The starting design is a nanobody (VHH) of 121 residues, modelled against an MmcQ/YjbR family DNA-binding protein from Bacteroidota. The structures and every effect on binding described here are computed, so they are plausible estimates rather than measurements.

Target sequence: MNIEEFREYCLSIKGSEEQFSLQTKKILVFKVVSKVFAYLLIEPEDSIFKAYLKCDPERSVELRESYHGINPDKFVTLMWNWITLESDVPDELIKELIQHSADEVIKKLPKKKQEEYRLL

Starting nanobody: QVQLQESGGGLVQAGGSLRLSCAASGRTIDLLEHGWFRQAPGTEREFVAAILFDGGDTYYADSVKGRFTISIDKAKNTVYLQMNSLKPEDTAVYYCAAQGAEIVVGGDVYWGQGTQVTVSS

Computed backbone of the complex, before any changes:
Amino acid sequence: MNIEEFREYCLSIKGSEEQFSLQTKKILVFKVVSKVFAYLLIEPEDSIFKAYLKCDPERSVELRESYHGINPDKFVTLMWNWITLESDVPDELIKELIQHSADEVIKKLPKKKQEEYRLL
Amino acid sequence: QVQLQESGGGLVQAGGSLRLSCAASGRTIDLLEHGWFRQAPGTEREFVAAILFDGGDTYYADSVKGRFTISIDKAKNTVYLQMNSLKPEDTAVYYCAAQGAEIVVGGDVYWGQGTQVTVSS
């Protein structure tokens, strides 16, 4: 999966919005209900495209052990993972992880906001 | 170069409050994560709190939950740590840290020089 395909799938998520990062515009930020579910690094200094997705801690440990292209955050390691694009991570898994990240964000919203999201 | 500058440390009595600030300066960069760590003499540096940029997710060490609050001014790339109900055990040098969006092996975690917090009984 390349960065264009990753971006297109993020935008296909119901209620998804994108914006550039404020300072450099080198990151695309994807939100649902004003909460970020994905970051896409579009101008990496090392020329290796990466995305940042939220996943539950137990599944995150399993994914990091299974794929070279899935790595923990160096800072806060519980729920967020770096996904290296065009790596050993299958396209279908990346699509699933994008949807899962959005679902994790939605389920932490107040119930009223969750219901508003369902009606979109 | 990105530089992080802490401020707001000092001496306070137990039960008191302080607010630490951390401002980023230098090269223009999007900071993905901000956090606070602390180190008391004779101990390892320990995690205190972190906040993800724009997403609002926050994380706290168990020892500070309910007493400390991390927040961010996204337009200024400035992070705050509100420390309430301070205890002598909170005495340490507090370090601001930030991780840039550019992630490589040995990647960019930026550290401040530290600010001393001393809580007297």
């Amino acid at each position: 999966m390349n960065i264009e395909e990753f971006r297109e799938y993020c935008l296909s998520i119901k209620g998804s919005e994108e914006q550039f990062s404020l300072q450099t515009k080198k990151i695309l930020v994807f939100k649902v209900v004003s909460k970020v579910f994905a970051y896409l690094l579009i101008e990496p200094e090392d020329s290796i495209f990466k995305a940042y997705l939220k996943c539950d801690p137990e599944r995150s440990v399993e994914l990091r052990e299974s794929y070279h292209g899935i790595n923990p955050d160096k800072f806060v390691t519980l729920m967020w993972n770096w996904i290296t694009l065009e790596s050993d991570v299958p396209d279908e898994l990346i699509k699933e992880l994008i949807q899962h990240s959005a679902d994790e964000v939605i389920k932490k919203l107040p119930k009223k906001k969750q219901e508003e999201y369902r009606l979109l | 170069q990105v530089q992080l500058q802490e401020s707001g440390g000092g001496l306070v009595q137990a039960g008191g409050s302080l607010r630490l600030s951390c401002a980023a300066s230098g090269r223009t960069i999007d900071l993905l994560e901000h956090g606070w760590f602390r180190q008391a003499p004779g101990t390892e540096r320990e995690f205190v709190a972190a906040i993800l940029f724009d997403g609002g997710d926050t994380y706290y060490a168990d020892s500070v939950k309910g007493r400390f609050t991390i927040s961010i001014d996204k337009a200024k790339n400035t992070v705050y740590l509100q420390m309430n109900s301070l205890k002598p055990e909170d005495t340490a040098v507090y370090y601001c840290a930030a991780q840039g969006a550019e992630i490589v092996v040995g990647g960019d975690v930026y550290w401040g020089q530290g600010t001393q917090v001393t809580v007297s009984s």

Residues are numbered sequentially along each chain, without an antibody numbering scheme. In the nanobody's CDR1, D30 hydrogen bonds to the target loop from S21 to T24, L32 rests against target Y39, Y52 and W82, and R27 forms a salt bridge with target E45. In CDR2, D54 and D57 pair with target K31 and K54, respectively. Nanobody E33, F37, A97, Q99 and V109 gather around target F75, with E33 also near target D73, while CDR3 reaches on to target I27, E45, D46 and W82.

Every substitution is in the nanobody. Each mutant is built on and compared with the reference, meaning the best design so far.

For the D30M/A98V mutant, the predicted strength of binding shrinks sharply. The mutant cannot be placed on the target with confidence, so only the old contacts offer clues. Nanobody D30 hydrogen bonds to target S21 and T24 and to the loop's backbone, whereas A98 only grazes target F75. Methionine cannot reproduce a carboxylate's hydrogen bonds, a plausible cause, although A98V may contribute.

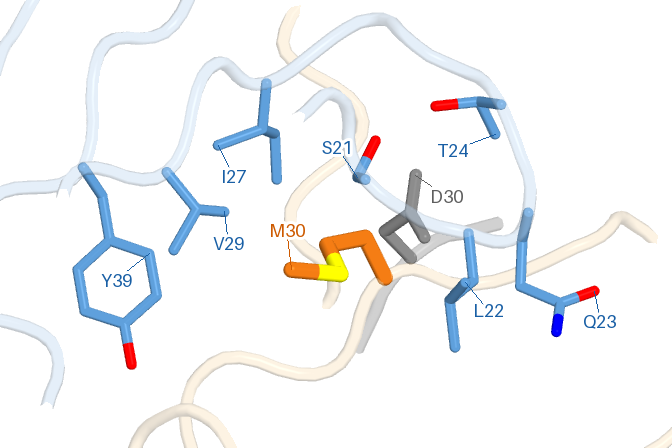
D30M laid onto the earlier pose near target S21, Q23 and T24, with the old side chain gray, the new one orange and target residues blue. These views use one predicted model apiece and draw its polar contacts as dashes; the text counts only contacts that most of the models share.

The D54E/G55W mutant is predicted to bind less strongly than the reference. Nanobody position 54 leaves its salt bridge with target K31 and lies against L22 instead. The new tryptophan covers target V29, V36 and Y39, but CDR1 loses contact with target Q23 and Y52. The added bulk may gain surface at the cost of neighbouring contacts.

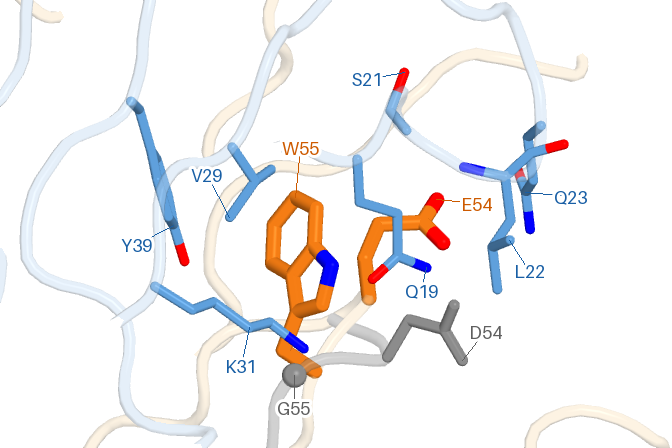
G55W and D54E near target L22, V29, K31 and Y39, with the old binder laid onto the new pose.

The D54S/E102D mutant is expected to lose much of its affinity. No reliable pose emerges. Serine removes the charge that pairs nanobody D54 with target K31, and aspartate shortens the CDR3 side chain lying against target E45. The former is the larger chemical change, but this pair cannot separate them.

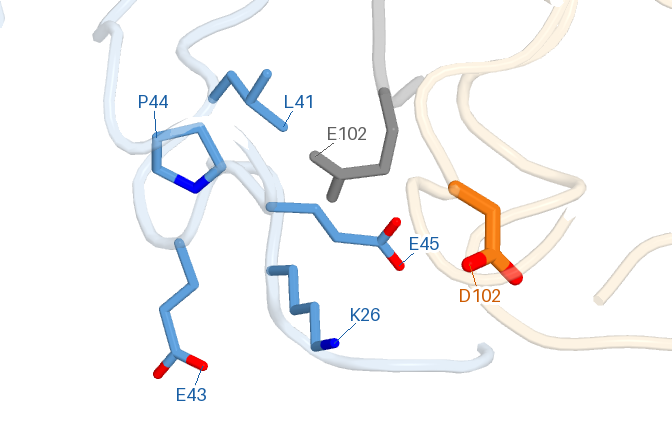
E102D laid onto the earlier pose, near target K26, L41 and E45.

With E102D/I103T, the modelled complex is about as tight as the reference. Nanobody D102 now just brushes target E45, and T103 gives up the isoleucine's packing against target W82, keeping only a faint contact with target K74. Both CDR3 contacts seem dispensable, which points to D54S as the likelier problem in the previous mutant.

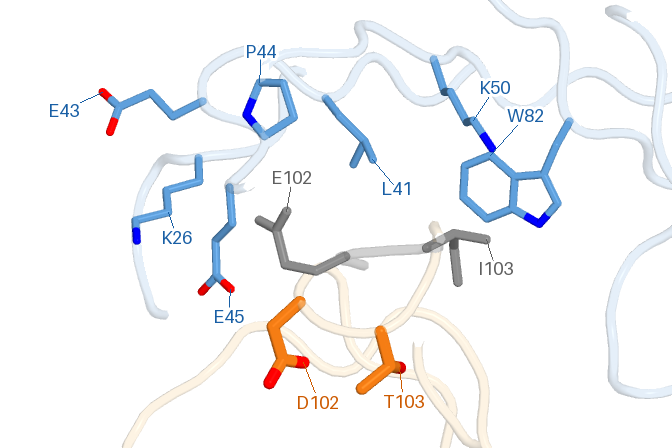
E102D and I103T near target E45, K50 and W82.

For H34M/D54S, computed binding weakens. Again the pose is too uncertain to read. Nanobody H34 has only a marginal contact with target F75 to lose, whereas D54 has its salt bridge. The recurrence of D54S strengthens the suspicion, though methionine could also disturb the nanobody itself.

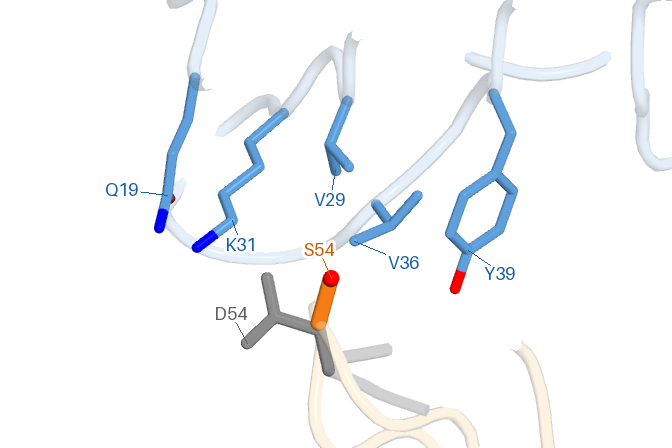
D54S near target V29, K31, V36 and Y39.

The E33F/E102D mutant is predicted to bind more strongly than the reference. Nanobody E33 holds a negative charge beside target D73; phenylalanine removes it and nestles among target Y52, F75, T77 and W80. An aromatic ring suits this largely aromatic patch. Elsewhere, nanobody L52 reaches target Y39, G55 forms a backbone hydrogen bond with target K35, and Q99 bonds to target D73. Since D102 sits near the like charge of target E45 and brought no gain in earlier pairs, E33F is the probable driver, though it is not tested alone. Both substitutions are carried forward in the new reference.

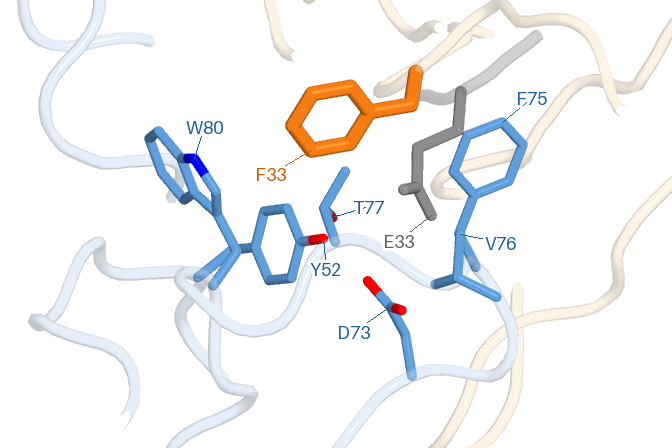
E33F among target Y52, D73, F75, T77 and W80.

The D54V/D102R mutant is expected to lose affinity. Nanobody R102 turns a repulsion into a salt bridge with target E45, but nanobody R27 loses its own bridge to that residue, so the pairing merely changes hands. V54 leans on target V36. The aspartate it replaces only skims target K31 and its neighbours in this reference, so a lost salt bridge at position 54 cannot be the explanation.

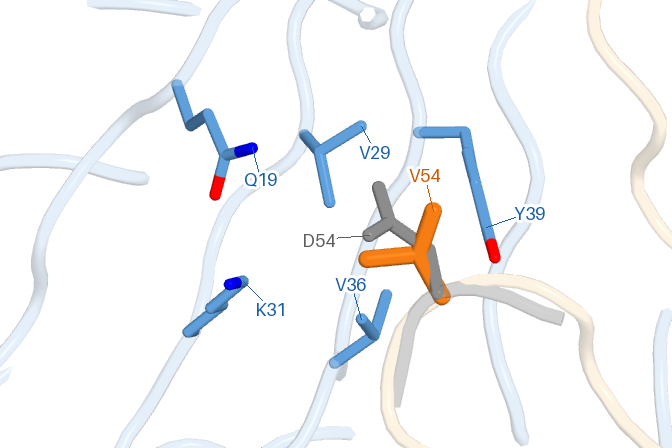
D54V near target V29, K31, V36 and Y39.

The complex bearing D54S/V109D is likely far looser than the reference. Its pose cannot be predicted with confidence. Nanobody V109 lies against target F75, and a carboxylate is a poor partner for that hydrophobic ring. D54S has accompanied losses before, however, so either substitution could be responsible.

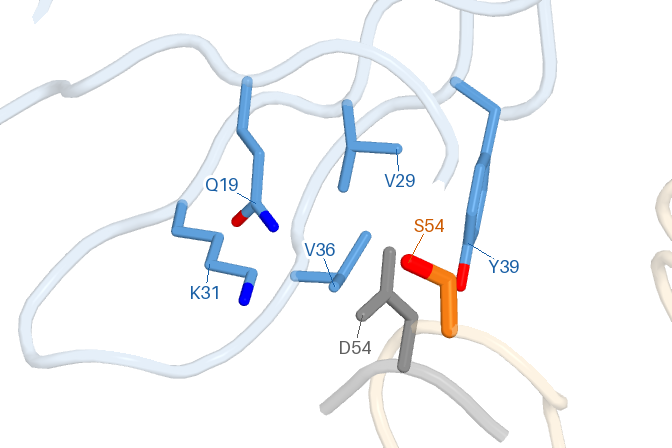
D54S beside target Q19, K31, V36 and Y39.

For L52E/A97L, the predicted strength of binding falls. Nanobody E52 gains a salt bridge with target K54 and a hydrogen bond to W80, but surrenders leucine's packing against target V36, Y39 and W80. L97 still meets target F75, while nanobody V105 loses target K50 and N71. The new polar bonds may not repay the cost of taking a charge out of water.

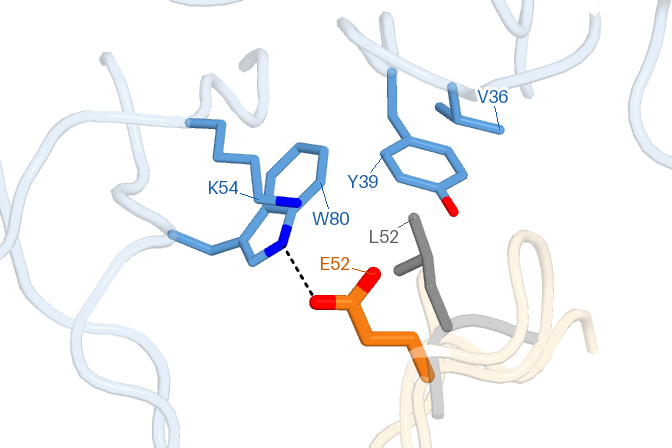
L52E among target V36, Y39, K54 and W80.

The Y59R/Q99P mutant binds less strongly than the reference in the prediction. Nanobody R59 settles against target L78, abandoning tyrosine's hydrogen bond to target W80. Proline at 99 loses both the hydrogen bond to target D73 and the contact with F75, and it also restricts the CDR3 backbone. The pose shifts and some CDR1 contacts break, suggesting that one or both original residues help seat the nanobody.

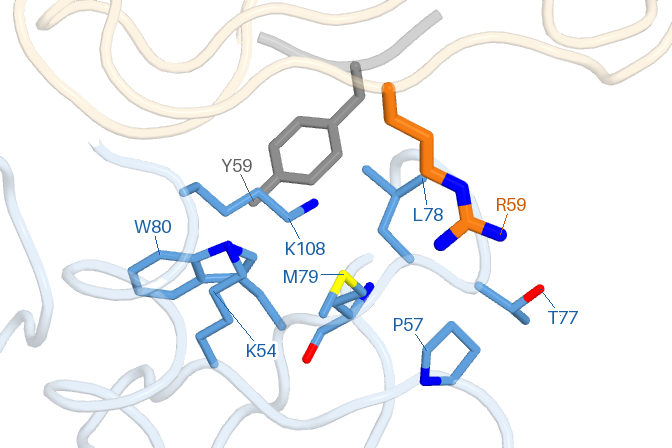
Y59R near target T77, L78 and W80.

The D30I/V109D mutant is expected to suffer a large drop in affinity. Nanobody I30 keeps only some packing against target T24, without aspartate's hydrogen bonds, and D109 has no stable contact in place of valine's with target F75. New bonds from nanobody L31 and D54 to the target loop apparently do not compensate. As with D30M, a hydrophobic side chain seems ill suited to this loop, although V109D shares the suspicion.

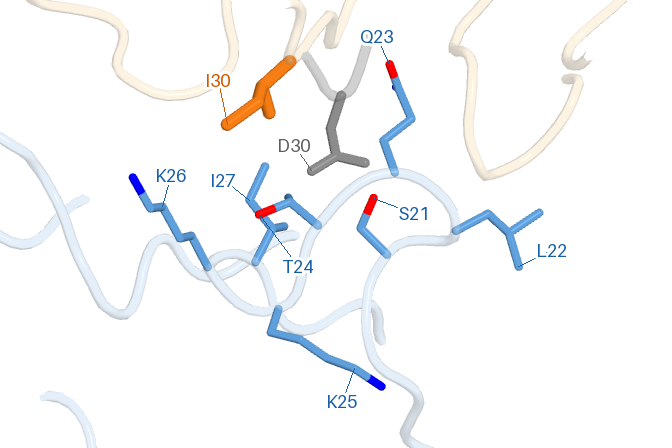
D30I beside target S21, L22, Q23 and T24.

With F33L/A101V, the complex is likely no different in tightness from the reference. Nanobody L33 keeps target F75 and T77 and touches D73, but no longer reaches Y52 or W80. V101 adds target L41 to alanine's contact with I27. Position 33 may simply need a sizeable hydrophobic residue, or a loss there may be offset by valine. The reference keeps F33 and A101.

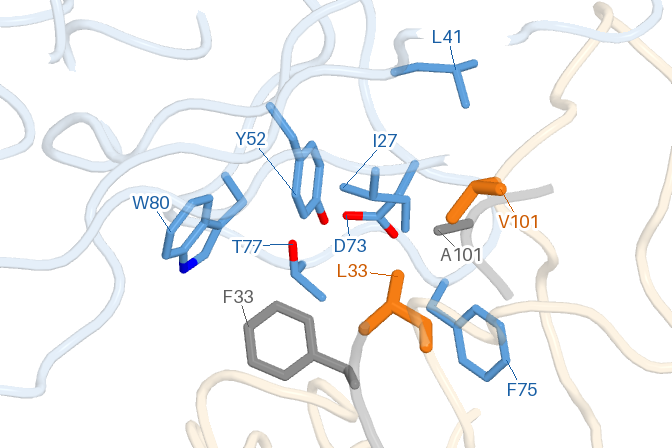
F33L and A101V near target I27, L41, Y52, F75 and W80.

For L52Y/D54N, computed binding weakens greatly. The nanobody's new tyrosine hydrogen bonds to target T77 and W80 but loses leucine's contacts with target V36 and Y39, and nanobody Y59 loses its own bond to W80. N54 remains only loosely in touch with the target. As with L52E, extra hydrogen bonding seems a poor exchange for leucine's fit, though these contacts do not fully explain so large a drop.

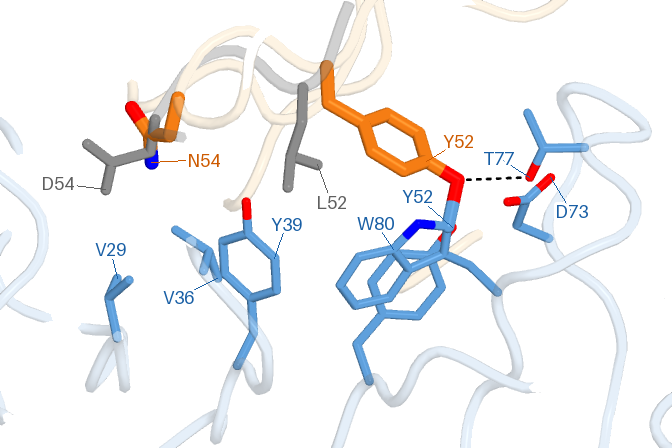
L52Y and D54N near target V36, Y39, T77 and W80.

The L32D/D57N mutant is predicted to bind less strongly than the reference. Aspartate at nanobody position 32 withdraws from the aromatic surface of target Y39, Y52 and W82 that leucine covers. N57 cannot form the salt bridge with target K54 and turns to target K35 and the backbone of V36. The pose shifts and CDR1 loses other contacts, probably because both a hydrophobic anchor and a charge pair are gone.

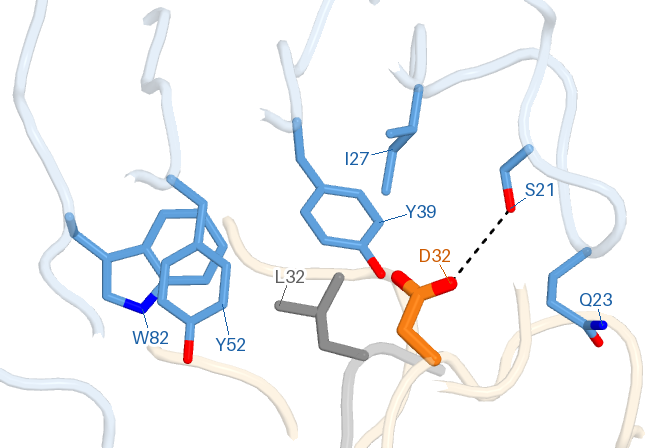
L32D near target I27, Y39, Y52 and W82.

The D57S/Q99E mutant is expected to lose affinity steeply. Nanobody S57 forfeits the salt bridge with target K54 and only grazes K35. E99 stays against target F75 but replaces glutamine's hydrogen bond to target D73 with a like charge nearby. The pose shifts, as it did with D57N, hinting that D57 helps hold the orientation; the share due to Q99E cannot be read from this pair.

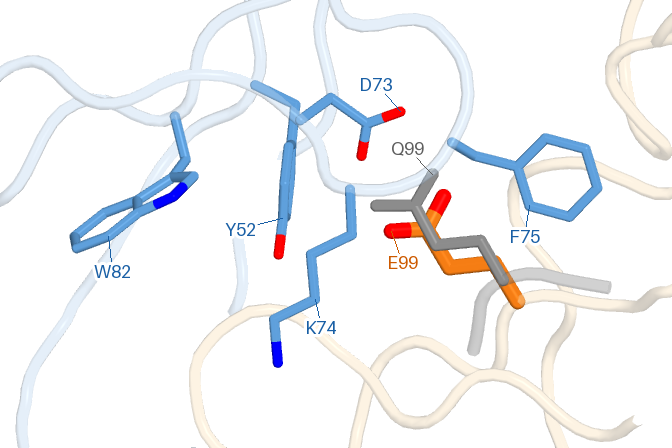
Q99E near target Y52, D73 and F75.

The complex bearing G56A/A97K is likely looser than the reference. The direct contacts hardly change: nanobody position 56 still brushes target K35, and position 97 still meets F75. However, nanobody G55 loses its backbone bond to target K35 and, as with A97L, V105 loses target K50 and N71. A larger residue at 97 may displace CDR3, and alanine at 56 may stiffen CDR2.

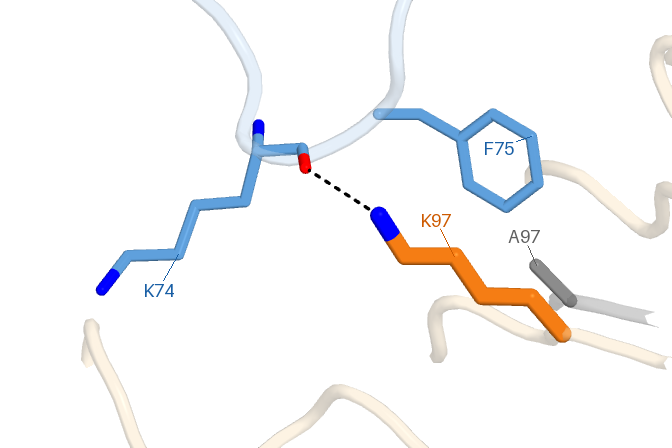
A97K beside target K74 and F75.

For Q99E/A101E, the predicted strength of binding grows. Nanobody E99 now lies against target Y52 and hydrogen bonds to it, despite remaining near target D73. E101 extends beyond alanine's contact with target I27 to T24 and K26, where the lysine may welcome a negative charge, although no salt bridge is seen. The bridge from nanobody R27 to target E45 is lost. Q99E is evidently tolerable here, which casts more suspicion on D57S in the previous mutant, but neither substitution can take sole credit. Both are carried forward.

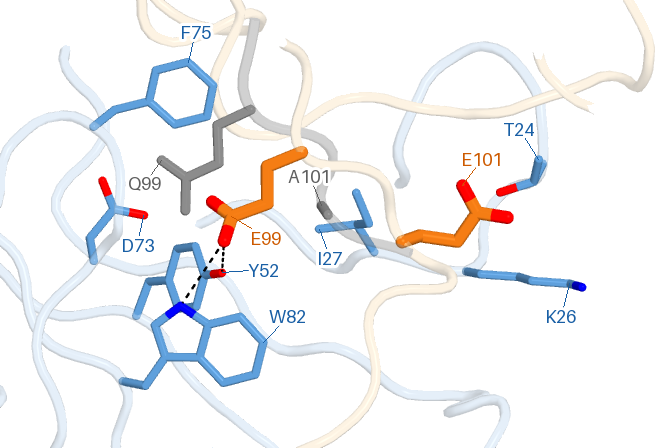
Q99E and A101E near target T24, K26, I27, Y52 and D73.

This mutant, carrying E33F, Q99E, A101E and E102D, is the best design overall. It is predicted to bind far more strongly than the starting nanobody, with moderate confidence in the modelled interface.

Final nanobody: QVQLQESGGGLVQAGGSLRLSCAASGRTIDLLFHGWFRQAPGTEREFVAAILFDGGDTYYADSVKGRFTISIDKAKNTVYLQMNSLKPEDTAVYYCAAEGEDIVVGGDVYWGQGTQVTVSS

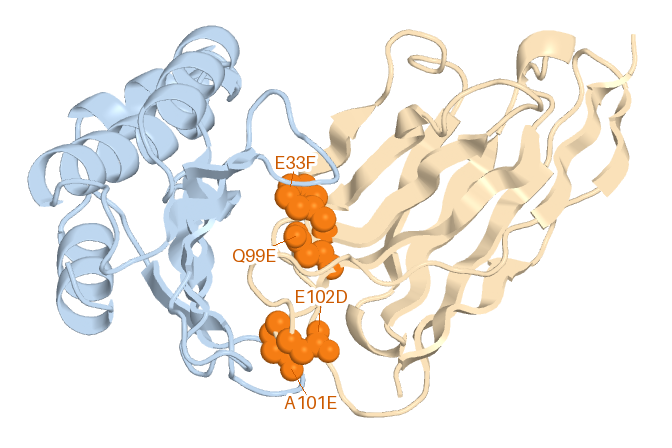
The whole final complex, with the target pale blue, the nanobody pale orange and side chains that differ from the start as orange spheres.

Because substitutions come in pairs, what this target wants at any one position remains an inference. The predictions favor hydrophobic cover for its aromatic surface: phenylalanine, or perhaps leucine, at nanobody position 33 against target F75, and leucines at 32 and 52 against target Y39 and its neighbours. Small A97 and nonpolar V109 appear best left alone.

Around that core, the predictions favor aspartate at nanobody position 30 to hydrogen bond with the target's S21 to T24 loop, and tyrosine at 59 to bond with target W80. They also favor keeping the CDR2 aspartates at 54 and 57, near target K31 and K54. Every mutant that replaces either fares worse, even though their salt bridges are not present in every model. Glutamates at 99 and 101 are favored together, reaching target Y52 and K26, while position 103 seems more forgiving.

The changes to avoid are hydrophobic residues at nanobody position 30, acids at 32, 33, 52 or 109, and added bulk at 97. A new salt bridge or hydrogen bond is no assurance of better predicted binding when it displaces packing or a bond already in place.